# An antibody Fv against a DUF3717 domain-containing protein

The target is a DUF3717 domain-containing protein from Paraburkholderia sediminicola.

Target sequence: MDQQPALPEEPHVTIVDVENAINVWRNRSPSPVSDDEPLILCTQARTLADLYGRMIVDRRTSVPIANVTAAQKVALEQAKP

Starting Fv, numbered sequentially along each chain: VH: EVQLVESGGGLVQPGGSLRLSCAASGFTVSNYYIHWVRQAPGKGLEWVASIKTNEGSTSYADSVKGRFTISADTSKNTAYLQMNSLRAEDTAVYYCAREERLTLLYWGQGTLVTVSS VL: DIQMTQSPSSLSASVGDRVTITCRASQSIGILLAWYQQKPGKAPKLLIYSASTLESGVPSRFSGSRSGTDFTLTISSLQPEDFATYYCQQLLGRHGTFGQGTKVEIK

The two are predicted to dock like this:
């Protein structure tokens, strides 16, 4: 468990942040896909959808960034303007 | 209470234009994705377009791209669908809907557009 | 676009019957699938979101489930007000897509 510094806010990802990132990725077409088969839905939108769906099922509006996978973190960062 | 009310439907000839309105109440239209979904007589639902003004995001179905323009006027809390170069296959009831959690939770009553000679 | 293949296109049933409607996505959408009910002359009404979560006010006889890309809507004991057309939809792809619909008719 990484030490959480005493920042103004604890580093969390909100369900709104995840939804906004999904919106960015679902509006990009086509998204880069590595050597996987061609997909209508990009891998970034799908991995964020997994996080989003889990938050809905768990009824959580936020999660600590430590509970977010590396792929999800990258997808969130790459969705920023 | 969240409400959406469509208006502007009617009879129009092929090649003509119409503008549909989706008047929103109970929420600020620019904060949400607003969608247009249409349903041809006796047929299923077809997604048409979406907008989220605060994110500058629009998207269109391939069948309407280049002919339809979705927009919103925050001062009137209203979304619009400008339909140009109308074709017979555009004949449908047009619904506006507000997205909530990647689903269409709130719907208007629909407005009928008939494209016929 | 992600194709949603819904079956059957119609079915006939009696009050009290168990009804099952299926929807298959052409690729993975996780659990982000919605089910709608539409009665003639009315707008669609959301029943279920996230594959299995009932929208507020929806009777518990409605349920949803997922196995991979296959989704199922079940009505455990059909009531007179349940005769309607049902649609699945995903909004995770660039263009939202609906299944073609399932009309549930009185036998």
């Amino acid at each position: 468990m990484d030490q959480q510094p005493a920042l103004p806010e604890e580093p969390h990802v909100t369900i709104v942040d995840v939804e906004n990132a999904i919106n960015v990725w679902r509006n990009r077409s086509p998204s880069p896909v590595s050597d996987d088969e061609p997909l209508i839905l990009c891998t970034q939108a799908r991995t964020l959808a997994d996080l989003y769906g889990r938050m809905i099922v768990d009824r959580r509006t936020s999660v600590p960034i430590a509970n977010v996978t590396a792929a999800q973190k990258v997808a969130l960062e790459q969705a920023k303007p | 209470e969240v409400q959406l009310v469509e208006s502007g439907g009617g009879l129009v000839q092929p090649g003509g234009s119409l503008r549909l309105s989706c008047a929103a109440s109970g929420f600020t239209v620019s904060n949400y994705y607003i969608h247009w979904v249409r349903q041809a007589p006796g047929k299923g639902l077809e997604w048409v377009a979406s907008i989220k003004t605060n994110e500058g995001s629009t998207s269109y179905a391939d069948s309407v791209k280049g002919r339809f323009t979705i927009s919103a006027d925050t001062s009137k809390n209203t979304a619009y669908l400008q339909m140009n170069s109308l074709r017979a296959e555009d004949t449908a009831v047009y619904y506006c809907a507000r997205e909530e959690r990647l689903t269409l939770l709130y719907w208007g009553q629909g407005t009928l557009v008939t494209v016929s000679s | 676009d992600i194709q949603m293949t819904q079956s059957p296109s119609s079915l006939s049933a009696s009050v009290g019957d168990r009804v099952t409607i299926t929807c298959r996505a052409s690729q993975s959408i996780g659990i982000l699938l919605a089910w709608y009910q539409q009665k003639p002359g009315k707008a669609p009404k959301l029943l279920i979101y996230s594959a299995s979560t009932l929208e507020s006010g929806v009777p518990s006889r409605f349920s949803g489930s997922r196995s991979g890309t296959d989704f199922t809507l079940t009505i455990s004991s059909l009531q007179p007000e349940d005769f309607a057309t049902y649609y699945c939809q995903q909004l995770l792809g660039r263009h939202g897509t609906f299944g073609q619909g399932t009309k549930v008719e009185i036998k």

All structures and binding effects described here are computed predictions, and none has been measured.

## VH p.Leu102Tyr + VL p.Gln27Ile + VL p.Ser52Phe

This variant ranks better than the starting design and becomes the baseline. In CDR-H3, VH Leu102 lies against the target's helical residues Ile22, Arg26 and Tyr52. Tyrosine keeps those contacts, reaches target Glu19, and hydrogen-bonds to that residue's backbone and to target Asn23. In CDR-L1, VL Ile27 gives up glutamine's hydrogen bond to the target Leu41 backbone, while VL Phe52 in CDR-L2 only grazes target Val57. The tyrosine is the likeliest source of the gain, though it is not isolated.

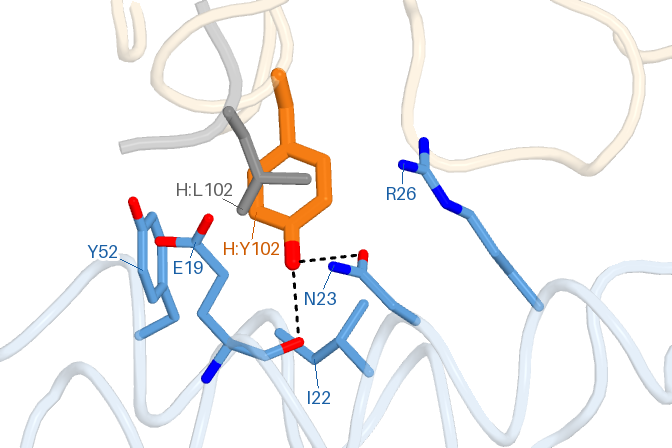
VH p.Leu102Tyr beside target Glu19, Ile22, Asn23, Arg26 and Tyr52, with the old side chain gray, the new one orange and target residues blue. These views use one predicted model apiece and draw its polar contacts as dashes; some don't hold up in repeat predictions, and the text doesn't count them.

## VH p.Tyr102Val

Valine here is expected to hurt severely. The model can no longer place the binder with confidence, so no new contacts can be described. A short, branched side chain presumably cannot span the surface that tyrosine covers or replace its hydrogen bonds.

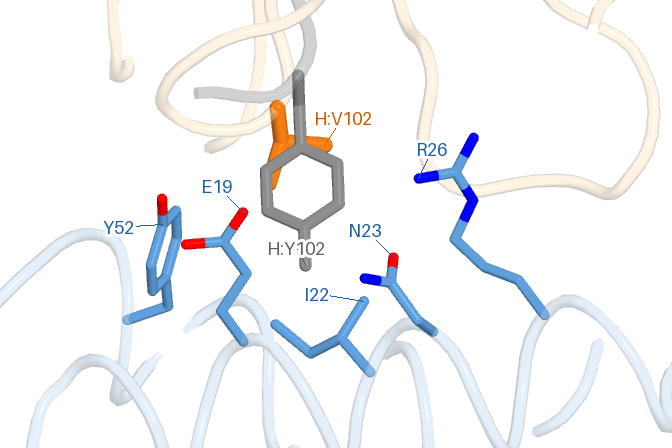
VH p.Tyr102Val with target Glu19, Ile22, Asn23, Arg26 and Tyr52.

## VL p.Gly30Ser

The serine variant is more likely to bind, by the model, and is carried forward. VL Gly30 in CDR-L1 only brushes target Asp50. Serine settles against target Ala49 and Asp50, hydrogen-bonding to their backbone and to the aspartate side chain. A small hydroxyl group seems well suited to this close approach to a helix.

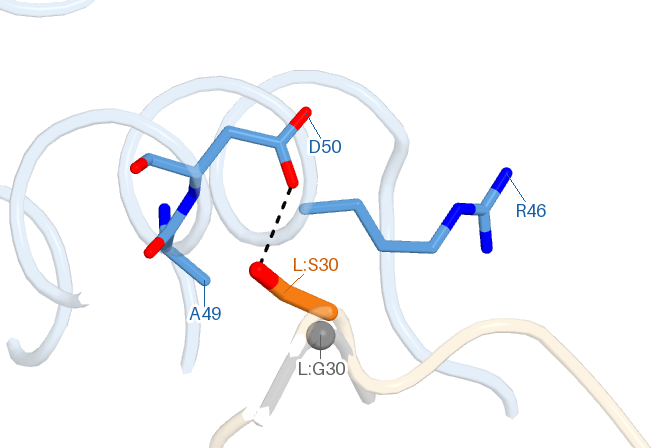
VL p.Gly30Ser near target Arg46, Ala49 and Asp50.

## VH p.Tyr33Phe + VL p.Ser30Asn + VL p.Arg94Ala

The combination ranks worse than the baseline. In CDR-H1, VH Phe33 still meets target Asn23 but loses tyrosine's contact with target Arg26 and hydrogen bond to target Asn27. VL Asn30 bonds to target Asp50 without serine's backbone bonds. In CDR-L3, VL Ala94 cannot make arginine's hydrogen bonds to the backbone of target Asn27 and Ser29. Each mutation removes polar contacts, so any could contribute.

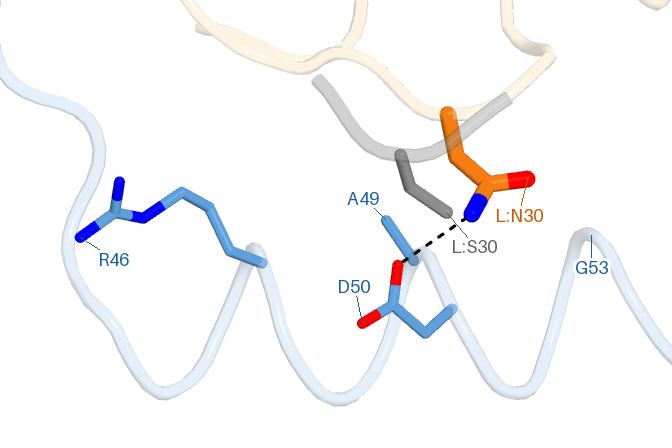
VL p.Ser30Asn among target Arg46, Ala49, Asp50 and Gly53.

## VL p.Ser30Ile

Isoleucine ranks far worse. It still rests against target Ala49 and Asp50, but all of serine's hydrogen bonds disappear. Contacts from VL Leu32 to target Ala49 and from VL Tyr49 to target Ile56 also go, suggesting that the bulkier, nonpolar side chain disturbs how VL sits.

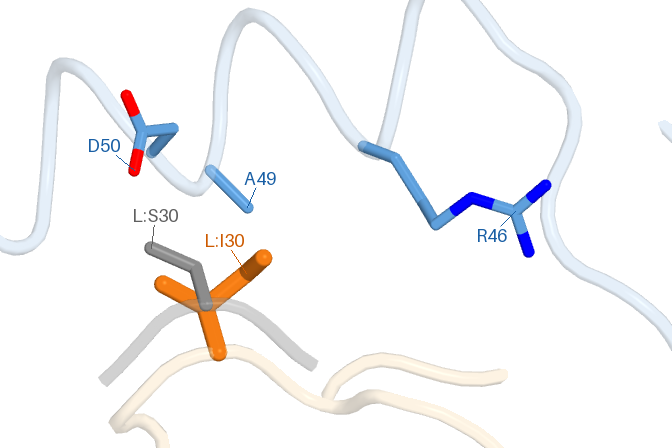
VL p.Ser30Ile near target Arg46, Ala49 and Asp50.

## VH p.Tyr102Lys

By the model, lysine makes binding less likely. It retains the hydrogen bond to target Asn23 and the contact with target Tyr52, but loses the ring's wider coverage and puts a positive charge beside target Arg26. The salt bridge between that arginine and VH Glu99 also breaks. Repulsion and poorer packing probably both count.

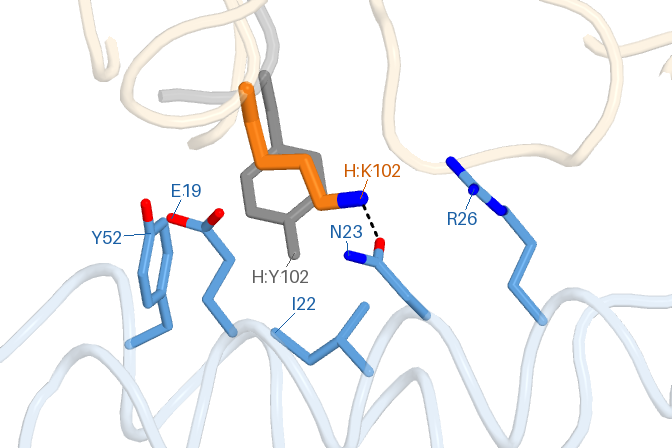
VH p.Tyr102Lys with target Glu19, Ile22, Asn23, Arg26 and Tyr52.

## VL p.Ser28Gly + VL p.Gly93Ala

This pair is expected to help and forms the new baseline. VL position 28 in CDR-L1 only skims target Leu41 and Arg46, before and after. VL Ala93 in CDR-L3 adds a faint contact with target Ile40. The clearer change is next door, where VL Arg94 now lies along target Arg26 and Asn27 and hydrogen-bonds to the latter. Adding or removing glycine alters backbone flexibility, so the loops may settle differently, but neither mutation can be credited alone.

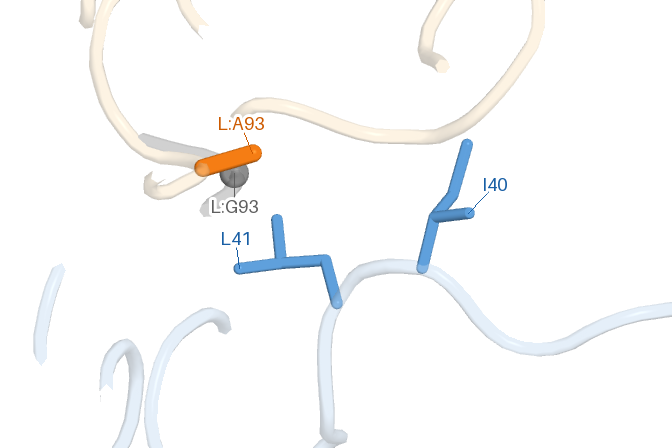
VL p.Gly93Ala beside target Ile40 and Leu41.

## VL p.Ser50Thr

Threonine ranks about the same, so the baseline keeps serine. Both residues touch target Ile56 from CDR-L2, and the extra methyl group brings no evident new interaction.

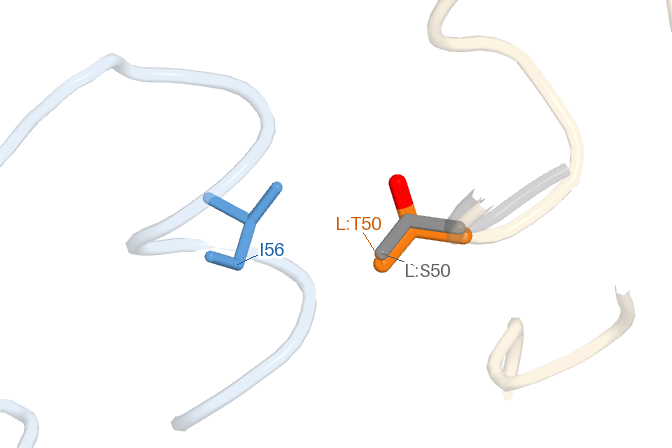
VL p.Ser50Thr next to target Ile56.

## VL p.Ser30Asp + VL p.Ala93Ser

Together these mutations are expected to hurt. VL Asp30 stays against target Ala49 and Asp50, but replaces serine's hydrogen bonds with a negative charge facing another. VL Ser93 picks up a contact with target Leu39. The opposed carboxylates are the more plausible cause, although the effects are not separated.

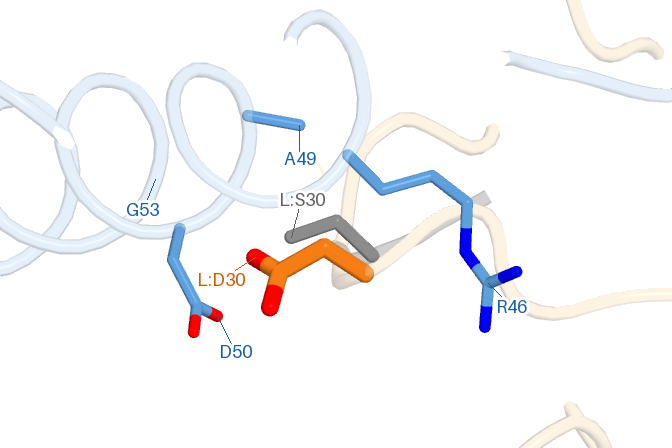
VL p.Ser30Asp among target Arg46, Ala49, Asp50 and Gly53.

## VH p.Glu99Asn + VL p.Ser30Val + VL p.Arg94Tyr

This variant is far less likely to bind, by the model. Neutral VH Asn99 in CDR-H3 forfeits the salt bridge to target Arg26. VL Val30, like isoleucine, touches the target helix without hydrogen-bonding to it. VL Tyr94 stays against target Arg26 but lets go of target Asn27. With polar contacts lost at each site, the drop cannot be apportioned.

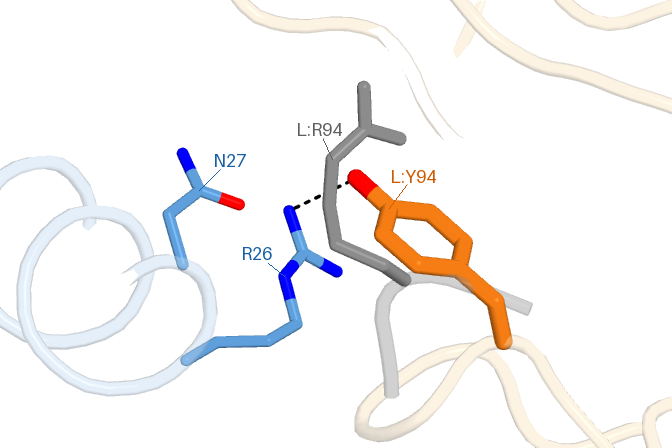
VL p.Arg94Tyr beside target Arg26 and Asn27.

## VL p.Ala93Trp

The tryptophan variant ranks worse. Where alanine makes only glancing contacts, the indole presses against target Leu39, Leu41 and Ala45, while neighboring VL Leu92 loses target Leu41. The added surface may come at the cost of displacing a better-fitting residue.

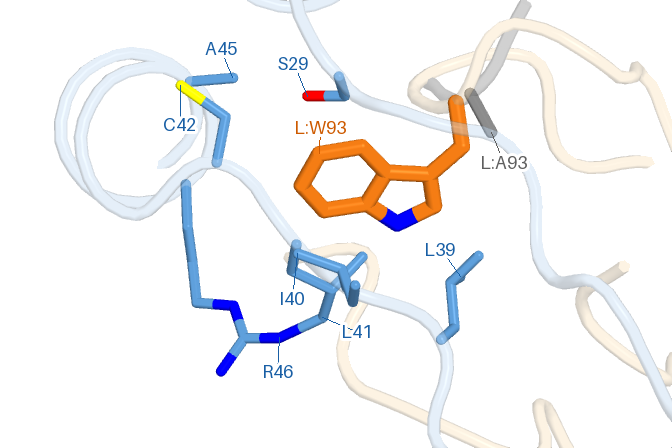
VL p.Ala93Trp with target Leu39, Ile40, Leu41 and Ala45.

## VH p.Tyr102Phe + VL p.Arg94Tyr

The model rates this pair less likely to bind. VH Phe102 covers the same target residues as tyrosine but, lacking the hydroxyl, bonds to neither Glu19 nor Asn23. VL Tyr94 here hydrogen-bonds to target Arg26 and Asn27. The result fits a useful role for the VH Tyr102 hydroxyl, though the loss of VL Arg94 may also matter.

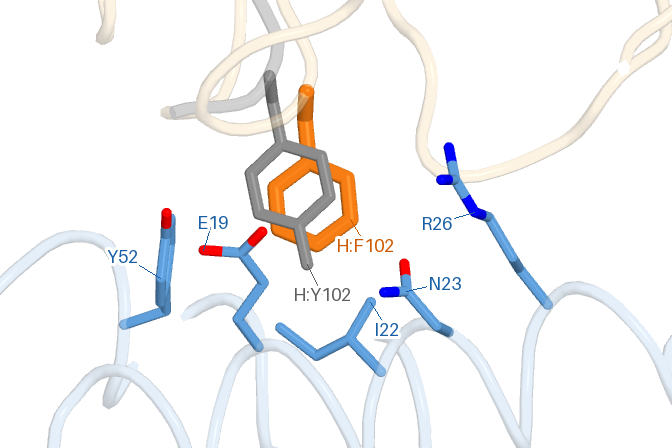
VH p.Tyr102Phe with target Glu19, Ile22, Asn23, Arg26 and Tyr52.

## VH p.Tyr33Lys + VL p.Tyr49Asn + VL p.Ser50Ala

These mutations rank worse as a group. VH Lys33 replaces a ring lying against target Asn23 and Arg26 with a positive charge near the arginine. The VH Glu99 salt bridge disappears, as do hydrogen bonds from VH Glu55 and Ser57 to target Asn27. In the VL framework, Asn49 scarcely reaches target Ile56, which tyrosine contacts, whereas VL Ala50 still meets it. Charge repulsion is a plausible contributor.

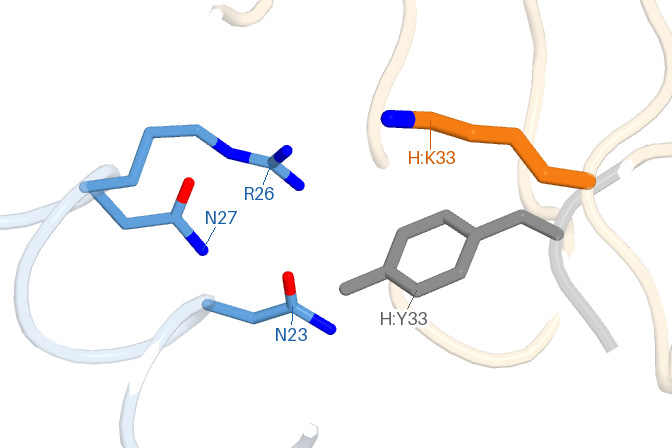
VH p.Tyr33Lys near target Asn23, Arg26 and Asn27.

## VH p.Glu55Ser + VL p.Arg94Trp

The paired change is expected to hurt. In CDR-H2, VH Ser55 appears too short to keep glutamate's hydrogen bond to target Asn27. VL Trp94 preserves arginine's bond to that asparagine and its contact with target Arg26, but no longer lies closely against the asparagine. Either mutation could be responsible.

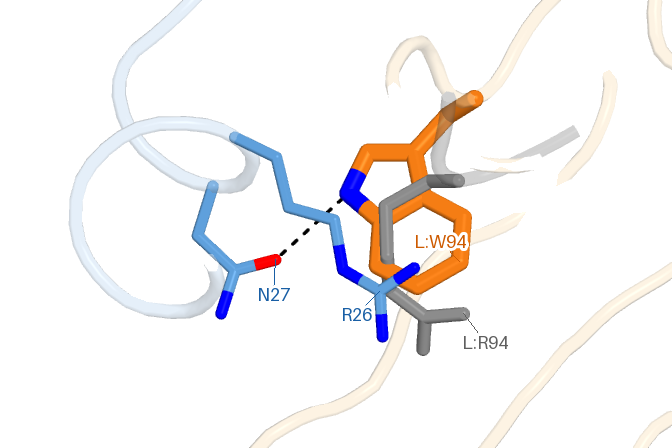
VL p.Arg94Trp beside target Arg26 and Asn27.

## VH p.Tyr33Val

Valine at this position ranks far worse. It loses target Asn23 and makes only marginal contact with target Arg26, and VH Ser57 no longer bonds to target Asn27. As a lone mutation, it shows that the model depends on VH Tyr33, probably for covering the helix and supporting nearby contacts.

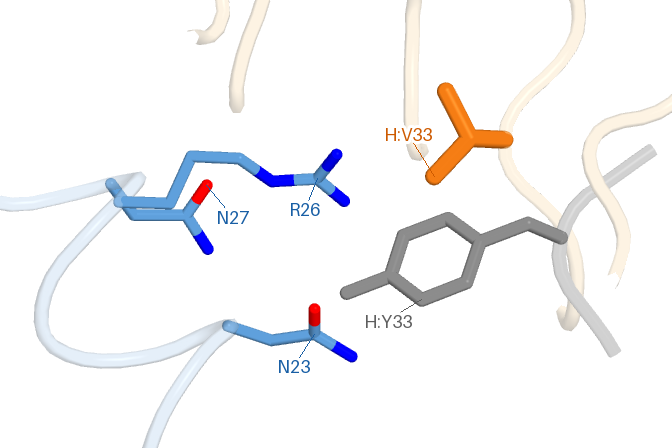
VH p.Tyr33Val near target Asn23, Arg26 and Asn27.

## VH p.Tyr33Asn + VL p.Ile31Phe

Binding is less likely for this variant, by the model. VH Asn33, like valine, hardly reaches target Arg26. In CDR-L1, VL Phe31 extends isoleucine's contact with target Gly53 to Asp50, while VL Ser30 sits less closely against that aspartate. Target Asn27 loses its bonds to VH Ser57 and VL Arg94. Removing the tyrosine could suffice, so the phenylalanine's effect remains uncertain.

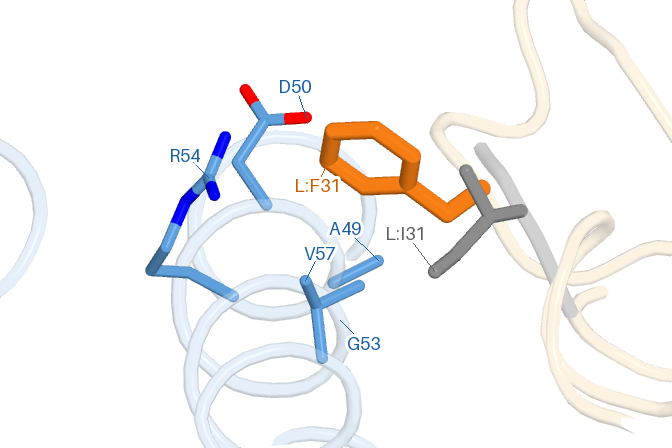
VL p.Ile31Phe among target Ala49, Asp50, Gly53, Arg54 and Val57.

## VL p.Ala93Val

This mutation is expected to hurt. Valine makes firmer contact with target Leu41 than alanine does, but VL Arg94 loses its hydrogen bond to target Asn27. As with tryptophan, extra bulk here seems to unsettle a neighbor in CDR-L3.

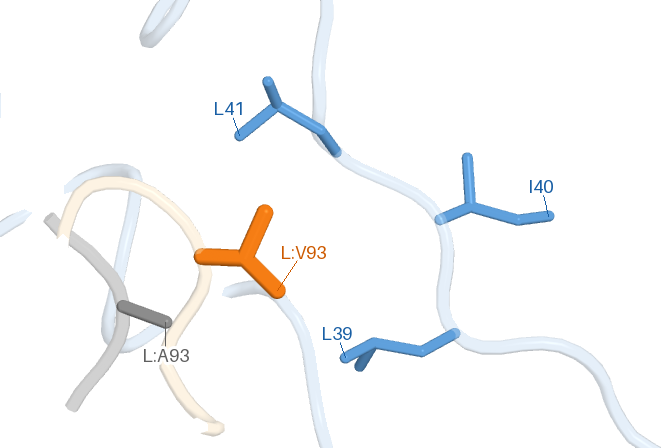
VL p.Ala93Val beside target Leu39, Ile40 and Leu41.

## VL p.Leu92Ser

The serine variant ranks far worse. From CDR-L3, VL Leu92 bridges target Leu41, in a loop, and Ala49, in a helix, whereas serine reaches only the former. VH Tyr33 also slips from target Arg26, and VL Ser30 lies less snugly against target Asp50. The leucine probably fills a hydrophobic hollow and steadies both chains.

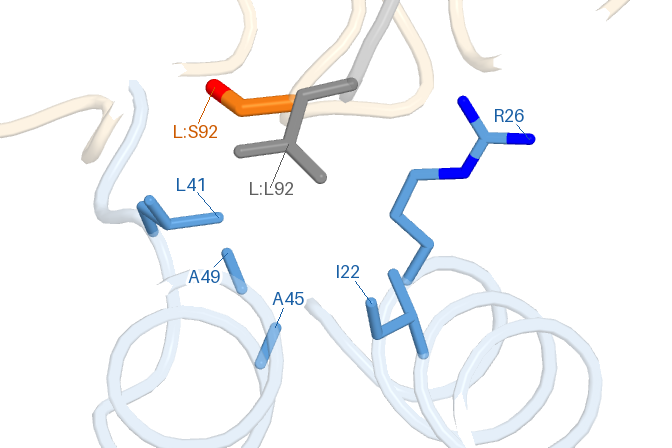
VL p.Leu92Ser with target Ile22, Arg26, Leu41, Ala45 and Ala49.

## The resulting design and the target's preferences

The best design carries VH p.Leu102Tyr + VL p.Gln27Ile + VL p.Ser28Gly + VL p.Gly30Ser + VL p.Ser52Phe + VL p.Gly93Ala. It ranks far better than the start, and its interface is predicted with confidence.

Final sequence: VH: EVQLVESGGGLVQPGGSLRLSCAASGFTVSNYYIHWVRQAPGKGLEWVASIKTNEGSTSYADSVKGRFTISADTSKNTAYLQMNSLRAEDTAVYYCAREERYTLLYWGQGTLVTVSS VL: DIQMTQSPSSLSASVGDRVTITCRASIGISILLAWYQQKPGKAPKLLIYSAFTLESGVPSRFSGSRSGTDFTLTISSLQPEDFATYYCQQLLARHGTFGQGTKVEIK

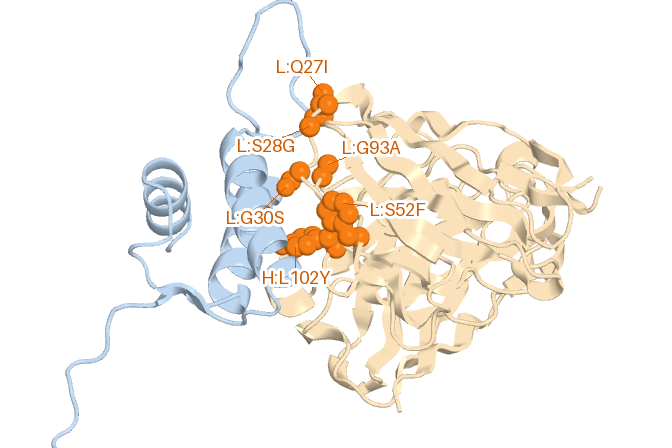
The whole final complex, with the target pale blue, the binder pale orange and side chains that differ from the start as orange spheres.

Around target Asn23 and Arg26, the predictions favor tyrosines at VH 33 and VH 102, the latter combining broad packing with hydrogen bonds. They favor a small hydroxyl side chain at VL 30, facing target Ala49 and Asp50, and a hydrophobic leucine at VL 92, between target Leu41 and Ala49. Each of these positions has a lone substitution that ranks far worse.

The evidence is less direct for VH Glu99, which pairs with target Arg26, and for VH Glu55 and VL Arg94, which bond to target Asn27. They appear worth keeping, but are only ever changed alongside other residues. VL 93 is best left small, with alanine preferred, while VL 50 accepts serine or threonine.

The predictions disfavor positive charge at VH 33 or VH 102 beside target Arg26, acidic or branched hydrophobic residues at VL 30 beside target Asp50, and shortening the tyrosines or leucine that carry the interface. They also disfavor bulk at VL 93, where new contacts come at the expense of existing ones.